The target is an FkbM family methyltransferase.

Target sequence: MIFNLLYKSAYILEKLSAFAQGKGYGSRSIRQEIAVAKKLMQSLQPELLMIDIGGNIGDYTYQLRKGFKQAEVHIFEPSIVNVNKLSQRFKGDPLVILNPVGVSNCEGSFLLYSNEQGSGIASLSKRRLDHFDISFDFSEQIQTICFENYWINQLNRKRINLVKLDIEGHELDALRGFGSAIWATELIQFEFGGSNLDTHTTFQDFFYFFKEHNYEIYRITPFGSEKISKYREIDEFYSTTNFIARNRSLL

Starting minibinder sequence: MSKKDIKKLKEGLDKQAEAVDAIELAYLFAHETLGLDQATYDYAMKQMDAIKRQNEKGRYALDEAEK

Modelled complex:
């Protein structure tokens, strides 16, 4: 009886501490994400180039365009329902370029799984979400690209000021497809959470990937950001969290 | 409508967006740390999404009026 109260109290304190650190703070944080990106960005020029991988229905790009009024934004979204919504939402904005494809480490045709058509949790992997009473029974055939090829052929190897990666556990595959573009990119934002359990990717994978490419990582918190200078196993927190990696080679 | 009037209305939309962010943070905090149930959280977020869409529509209309 007394130990049940102690365990419940400890659990509440753990959740409070995690939230204050920004762990699990990633599902509704877009305005804070962009505020942190503004503080970290070195570029002062109006000709900014930004990439939104996993554009969904355009909420992130909408906020980018408000926060960076002259930024050119390239959206990648493979789901046809979402592509139609994006096309309508950004109709007449010449600075938003829509690409109806997914981004991975290879080009090809794949099944995109979800709980419903146009889902915000759609993924190239079937997710185990029984604990939320969600079944991944819907699928849609999509095309993927390797981002390095797009960067070379469509972007003429231009410096990239910000990349957002939110593709439900396949962010590391997309990053591996950046090839030489990784060295020309100033900021990379990525989401980490429950979908990474389904794809068997860890925060350690991201931490050492970015360290090896001379990036420093910041966790986005409700109050700003926190720099993560070394890997700690306690950072393996599988609830939605957003991070920004900054390329030290371009400082 | 004057450019001054459009600017004031856009500032009002910015304040509304900030208020929505604060409400979302409070509900997220309650859900993640205080045990607010999933159904109540989902309903609140759906209402916030509706407000965000109306805010965007208002901003688009003001952008068109400014041309």
């Amino acid at each position: 009886m007394i130990f049940n109260l102690l365990y419940k109290s400890a659990y509440i304190l753990e959740k409070l501490s995690a939230f204050a650190q920004g762990k699990g703070y990633g599902s509704r944080s877009i305005r804070q994400e962009i505020a942190v990106a503004k503080k970290l960005m070195q570029s002062l020029q109006p000709e900014l180039l930004m990439i939104d991988i996993g554009g969904n229905i355009g909420d992130y790009t909408y906020q980018l365009r408000k926060g960076f009024k002259q930024a050119e934004v390239h959206i990648f979204e493979p789901s046809i329902v979402n592509v139609n919504k994006l096309s309508q939402r950004f109709k007449g904005d010449p600075l938003v370029i829509l690409n109806p494809v997914g981004v991975s480490n290879c080009e090809g045709s794949f099944l995109l799984y979800s709980n419903e058509q146009g889902s915000g949790i759609a993924s190239l992997s079937k997710r185990r979400l029984d604990h939320f009473d969600i079944s991944f029974d819907f699928s849609e055939q999509i095309q993927t690209i390797c981002f390095e090829n797009y960067w070379i052929n469509q972007l003429n190897r231009k410096r990239i000021n910000l990349v957002k990666l939110d593709i439900e556990g396949h962010e590391l595959d997309a990053l591996r497809g950046f090839g030489s573009a990784i060295w020309a990119t100033e900021l990379i934002q990525f989401e980490f959470g429950g979908s990474n359990l389904d794809t068997h990717t860890t925060f350690q994978d991201f931490f050492y990937f970015f360290k090896e490419h001379n990036y420093e990582i910041y966790r986005i918190t409700p109050f700003g950001s926190e720099k993560i200078s070394k890997y700690r196993e306690i950072d393996e927190f599988y609830s939605t969290t957003n991070f920004i990696a900054r390329n030290r080679s371009l400082l | 409508m004057s450019k001054k009037d459009i600017k004031k209305l856009k500032e009002g939309l910015d304040k509304q967006a900030e208020a929505v962010d604060a409400i979302e943070l409070a509900y997220l905090f309650a859900h993640e740390t205080l045990g607010l149930d999933q159904a109540t959280y989902d309903y609140a977020m759906k209402q916030m999404d509706a407000i965000k869409r109306q805010n965007e529509k208002g901003r688009y209309a003001l952008d068109e009026a400014e041309k």

All structures and binding changes described here are computed predictions, not measurements.

The first variant carries E18W, in helix 1 of the binder, where Glu18 only grazes the target's Arg31. Predicted affinity falls steeply, and the starting design remains the parent, the best design so far. The variant cannot be placed reliably on the target, so its contacts are unknown. A bulky indole may fit poorly here, or the lost negative charge may matter more than so slight a contact suggests.

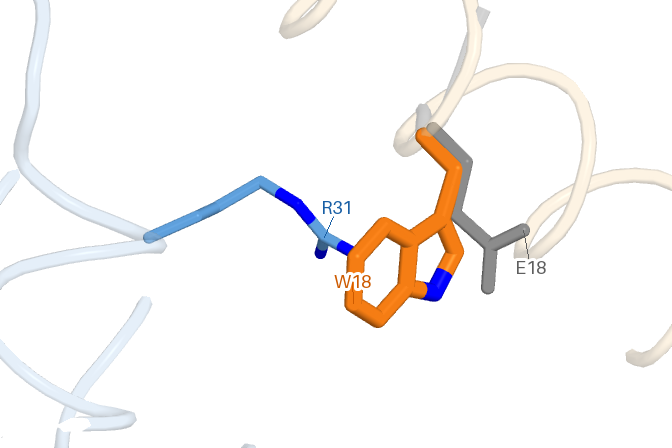
E18W laid onto the parent's pose near target Arg31, with the old side chain gray, the new one orange and the target blue. Here and below, any dashes link polar atoms that lie close in one sampled model; the text goes by what most predictions agree on, which may be fewer bonds.

D21K and L28F change helix 1 together. Binder Asp21 rests against target Arg31 and forms a salt bridge with it, while Leu28 lies against target Phe19 and Tyr25. Relative to the parent, the pair lowers predicted affinity and is set aside. No dependable binding mode emerges. A lysine facing an arginine probably turns attraction into repulsion, but its effect cannot be separated from that of the larger ring at position 28.

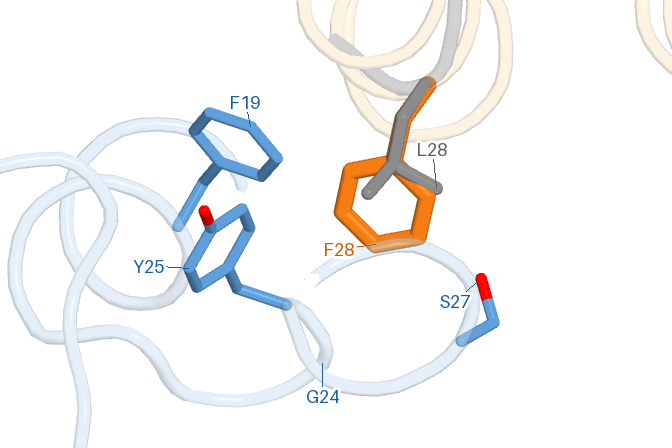
L28F laid onto the parent's pose, with target Phe19, Gly24, Tyr25 and Ser27.

D21Q with R53Y alters both helices. Binder Asp21 pairs with target Arg31, and Arg53, in helix 2, forms a salt bridge with target Asp59 while lying near the like charge of target Arg89. With these substitutions the modelled complex weakens greatly, and the parent stands. The variant's position on the target is uncertain. Neither new side chain is charged, so the loss of both salt bridges plausibly outweighs any repulsion relieved near Arg89.

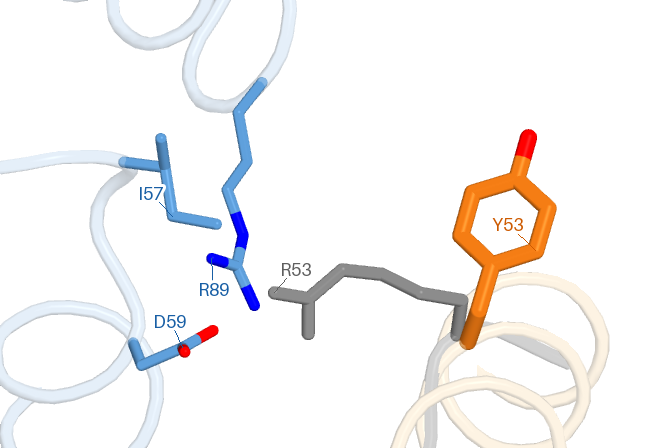
R53Y laid onto the parent's pose, with target Ile57, Asp59 and Arg89.

M45R replaces a helix 2 methionine that leans on target Arg28. This variant is predicted to bind worse and is dropped. Its contacts cannot be assigned with confidence, but chemistry suggests a reason: methionine can lie along an arginine without electrostatic cost, whereas a second arginine brings like charges together.

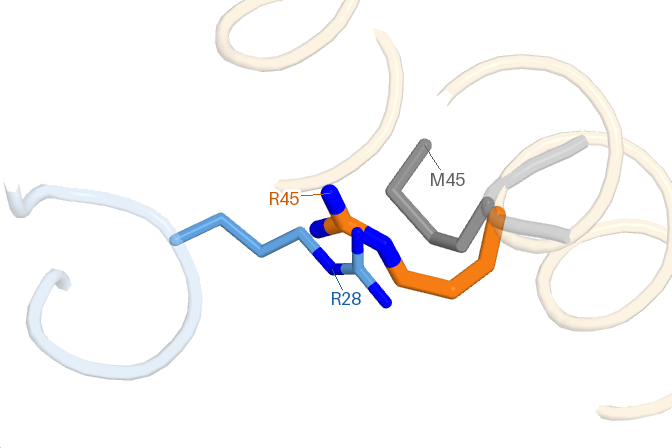
M45R laid onto the parent's pose beside target Arg28.

T33V falls in helix 1, where binder Thr33 touches target Lys15, Leu16 and Phe19. For this binder, the substitution helps predicted binding, and the variant becomes the parent. Val33 touches the same residues. Valine has nearly the shape of threonine, with a methyl in place of the hydroxyl, so the likely gain lies in covering a largely nonpolar patch without burying a polar group.

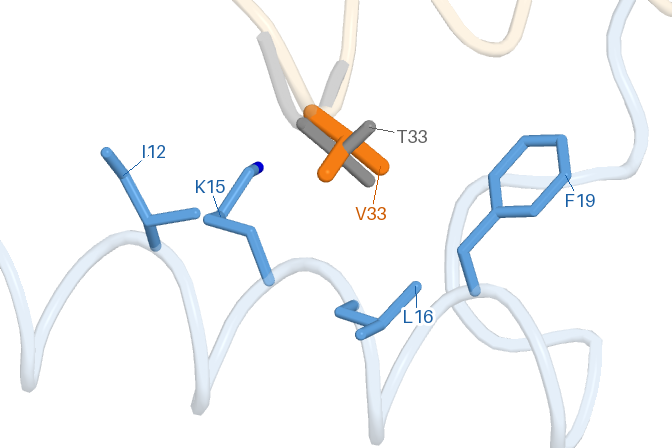
T33V with target Ile12, Lys15, Leu16 and Phe19.

A17R enlarges a helix 1 alanine that just reaches target Arg31. In the new parent, it appears strongly unfavorable to modelled binding and is not kept. No trustworthy arrangement of the complex results. The long cationic side chain may both crowd the interface and repel Arg31.

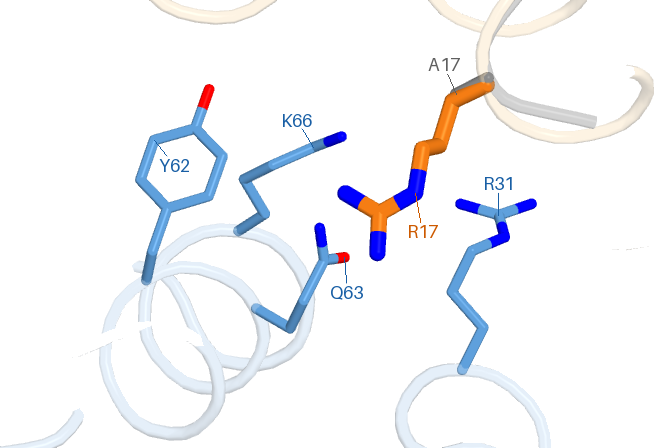
A17R laid onto the parent's pose, with target Arg31, Tyr62, Gln63 and Lys66.

L25M concerns a helix 1 leucine seated against the rings of target Phe19 and Tyr25. Predicted affinity shows no real departure from that of the parent, so leucine stays. Met25 keeps both aromatic contacts and also reaches target Pro222. The site seems to accept either hydrophobic chain, and the added contact brings no evident benefit.

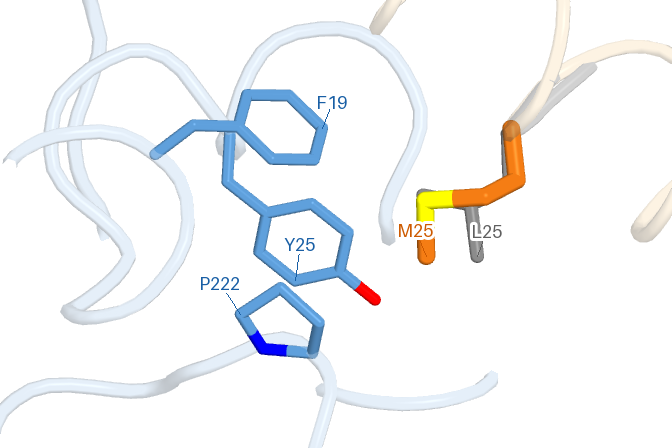
L25M with target Phe19, Tyr25 and Pro222.

E56Q and R59E are combined in helix 2. Binder Glu56 lies against target Tyr62 and forms a salt bridge with target Arg89, while Arg59 touches target Lys66 despite their shared charge. Against the parent as baseline, the pair sharply lowers computed affinity, and neither substitution is retained. The binding geometry is unresolved. Glutamate might be expected to suit Lys66, which makes the lost bridge to Arg89 a plausible cause, although neither change is tested alone.

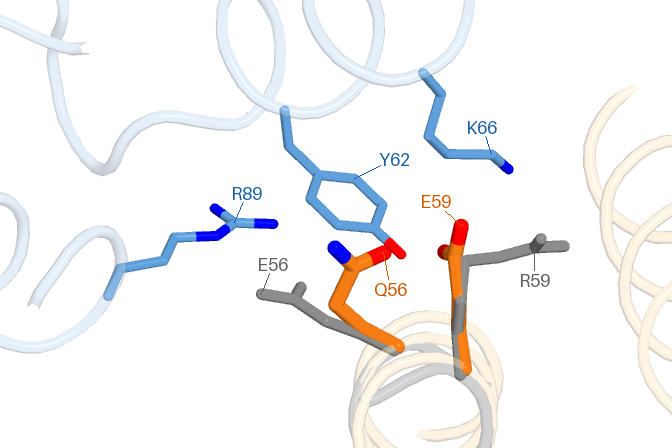
E56Q and R59E laid onto the parent's pose, with target Tyr62, Lys66 and Arg89.

D49K reverses the charge of a helix 2 aspartate that forms a salt bridge with target Arg28. Owing to this substitution, the predicted complex weakens markedly, and Asp49 stays. Although the variant has no reliable placement, a simple explanation is that Arg28 loses a counterion and gains a positive neighbor, with binder Lys52 already close by.

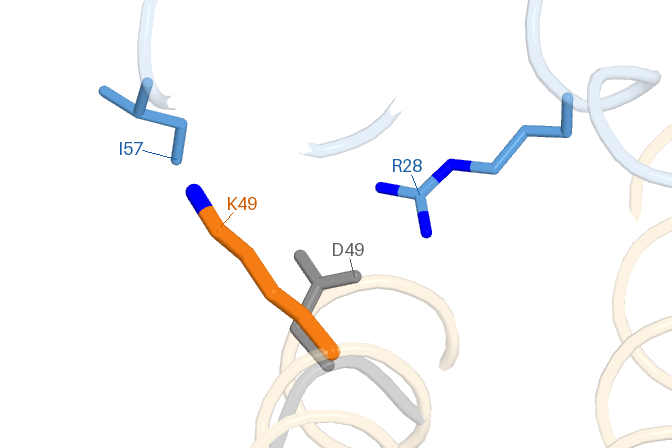
D49K laid onto the parent's pose, with target Arg28 and Ile57.

E24Y is paired with L25M in helix 1. Binder Glu24 makes another salt bridge to target Arg28, and Leu25 contacts target Phe19 and Tyr25. The variant is expected to bind far worse and is discarded. Its new contacts are uncertain. Because L25M alone makes little difference to the same parent, E24Y is the probable cause, whether through the missing carboxylate or the bulk of the ring.

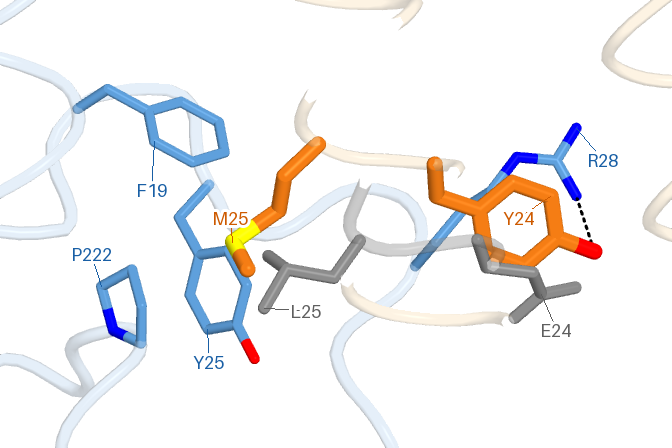
E24Y and L25M with target Phe19, Tyr25, Arg28 and Pro222.

E32Q exchanges an acid for its amide in helix 1. In the parent, binder Glu32 forms a salt bridge with target Lys15 and touches target Phe19. The substitution helps modelled binding and is carried forward alongside T33V. Gln32 gives up the bridge, stays against Phe19 and forms a hydrogen bond to the backbone of target Lys23. Elsewhere, binder Ala17 settles against target Arg31, Leu25 reaches target Pro222, and Met45 gains a backbone hydrogen bond with target Arg28. Unlike a carboxylate, an amide can donate a hydrogen bond, which may let the whole binder sit more closely.

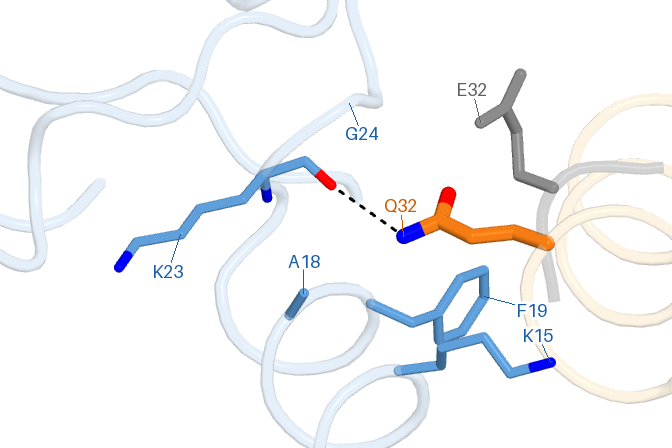
E32Q with target Lys15, Ala18, Phe19, Lys23 and Gly24.

V33Y puts an aromatic ring where binder Val33 now meets target Leu16 and Phe19. Placed in this parent, it seems highly unfavorable to predicted binding, and valine is retained. Tyr33 touches target Lys15 and Phe19, makes a backbone hydrogen bond with Lys15 and bonds to the backbone of target Lys23, but it leaves Leu16. Binder Gln32 loses its own bond to Lys23, and Met45 its bond to target Arg28. The large ring apparently makes its contacts at the expense of the surrounding fit.

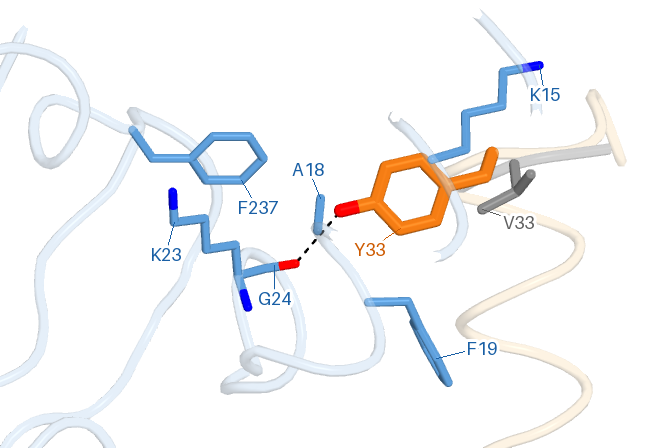
V33Y, with the parent laid onto the variant's pose, among target Lys15, Ala18, Phe19, Lys23, Gly24 and Phe237.

F29V shortens a helix 1 side chain that spans target Leu16 and Phe19. Computed affinity declines, and the parent is unchanged. Val29 reaches only Phe19. Binder Gln32 trades its contacts with target Phe19 and Lys23 for backbone hydrogen bonds with target Lys15 and Gly24, while binder Val33 picks up Lys15 and Leu25 leaves target Pro222. These adjustments probably cannot replace the hydrophobic coverage that the phenyl ring provides.

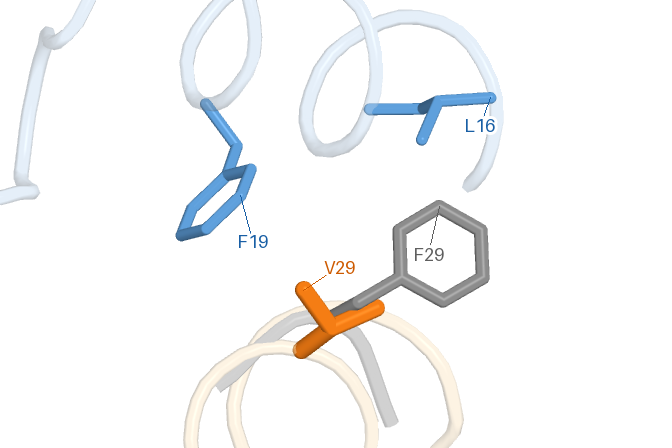
F29V with target Leu16 and Phe19.

E18D and R59F place one substitution in each helix. Binder Glu18 makes only glancing contact with target Arg31, and Arg59 lies against the similarly charged target Lys66. Compared with the parent, the pair raises predicted affinity, and both are carried forward. Asp18 forms a salt bridge with Arg31, and Phe59 rests on Lys66. Binder Asp14 also gains a salt bridge to Lys66, and Ala17 a backbone hydrogen bond with Arg31. The shorter acid may position its charge better, and phenylalanine may preserve packing while removing repulsion, but the credit belongs to the pair.

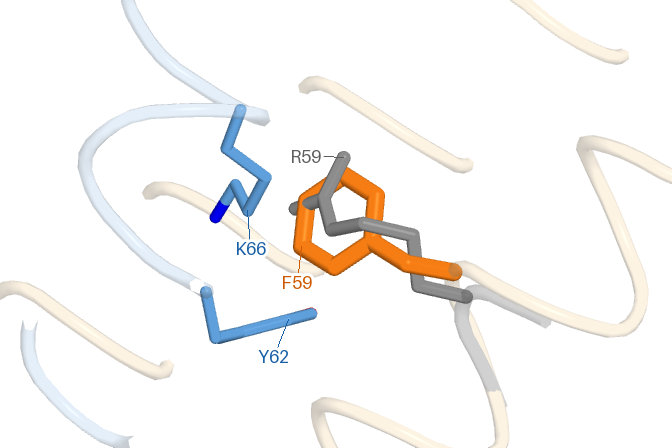
R59F with target Tyr62 and Lys66.

V33P returns to the binder valine that contacts target Leu16 and Phe19. With proline there, the modelled complex becomes much weaker, and the substitution is rejected. Pro33 still touches both residues and adds target Lys15. However, binder Gln32 loses its hold on target Phe19 and Lys23, and Ala17 loses its hydrogen bond with target Arg31. Proline lacks the backbone NH that helical hydrogen bonding requires, so it may distort this part of helix 1 and displace its neighbor.

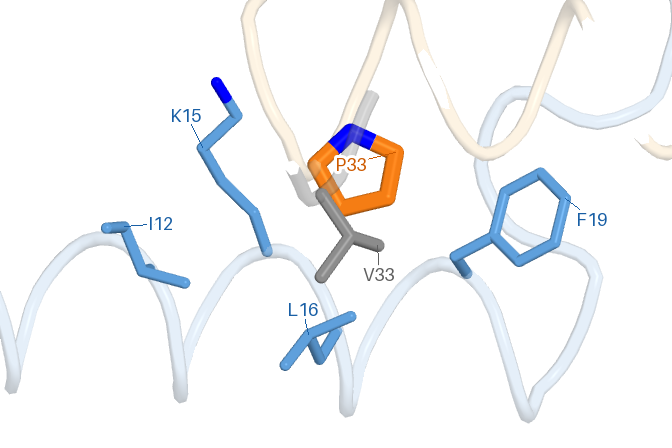
V33P with target Ile12, Lys15, Leu16 and Phe19.

The best design overall carries E18D, E32Q, T33V and R59F, and is predicted to bind far better than the starting design.

Its sequence is: MSKKDIKKLKEGLDKQADAVDAIELAYLFAHQVLGLDQATYDYAMKQMDAIKRQNEKGFYALDEAEK

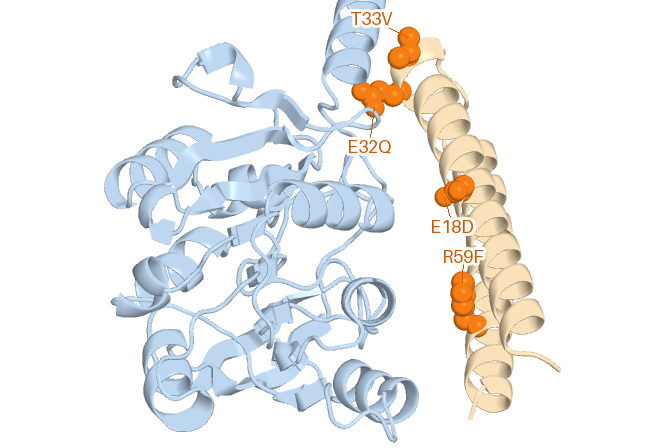
The whole final complex, with the target pale blue, the binder pale orange and the side chains that differ from the start as orange spheres.

Against this target, the predictions favor a hydrophobic face on helix 1, with binder positions 25, 28, 29 and 33 covering target Leu16, Phe19 and Tyr25. Position 25 accepts leucine or methionine, and 29 prefers phenylalanine to valine. Position 28 keeps leucine, though no alternative is tested alone. Position 33 favors compact, nonpolar valine over threonine, and strongly over tyrosine or proline. Beside it, position 32 does better with an amide that bonds to the target backbone than with an acid.

Around that patch, the predictions favor acids facing the target's arginines: binder Glu24 and Asp49 at Arg28, Asp18 and Asp21 at Arg31, and Glu56 at Arg89. The evidence is clearest at Arg28, since the rest comes mainly from paired substitutions. The best design also matches binder Arg53 with target Asp59, and meets target Lys66 with Asp14 and an uncharged Phe59. For predicted binding, the changes to avoid are added positive charge near target Arg28 or Arg31, bulky side chains at binder positions 17, 18 and 33, and proline at 33.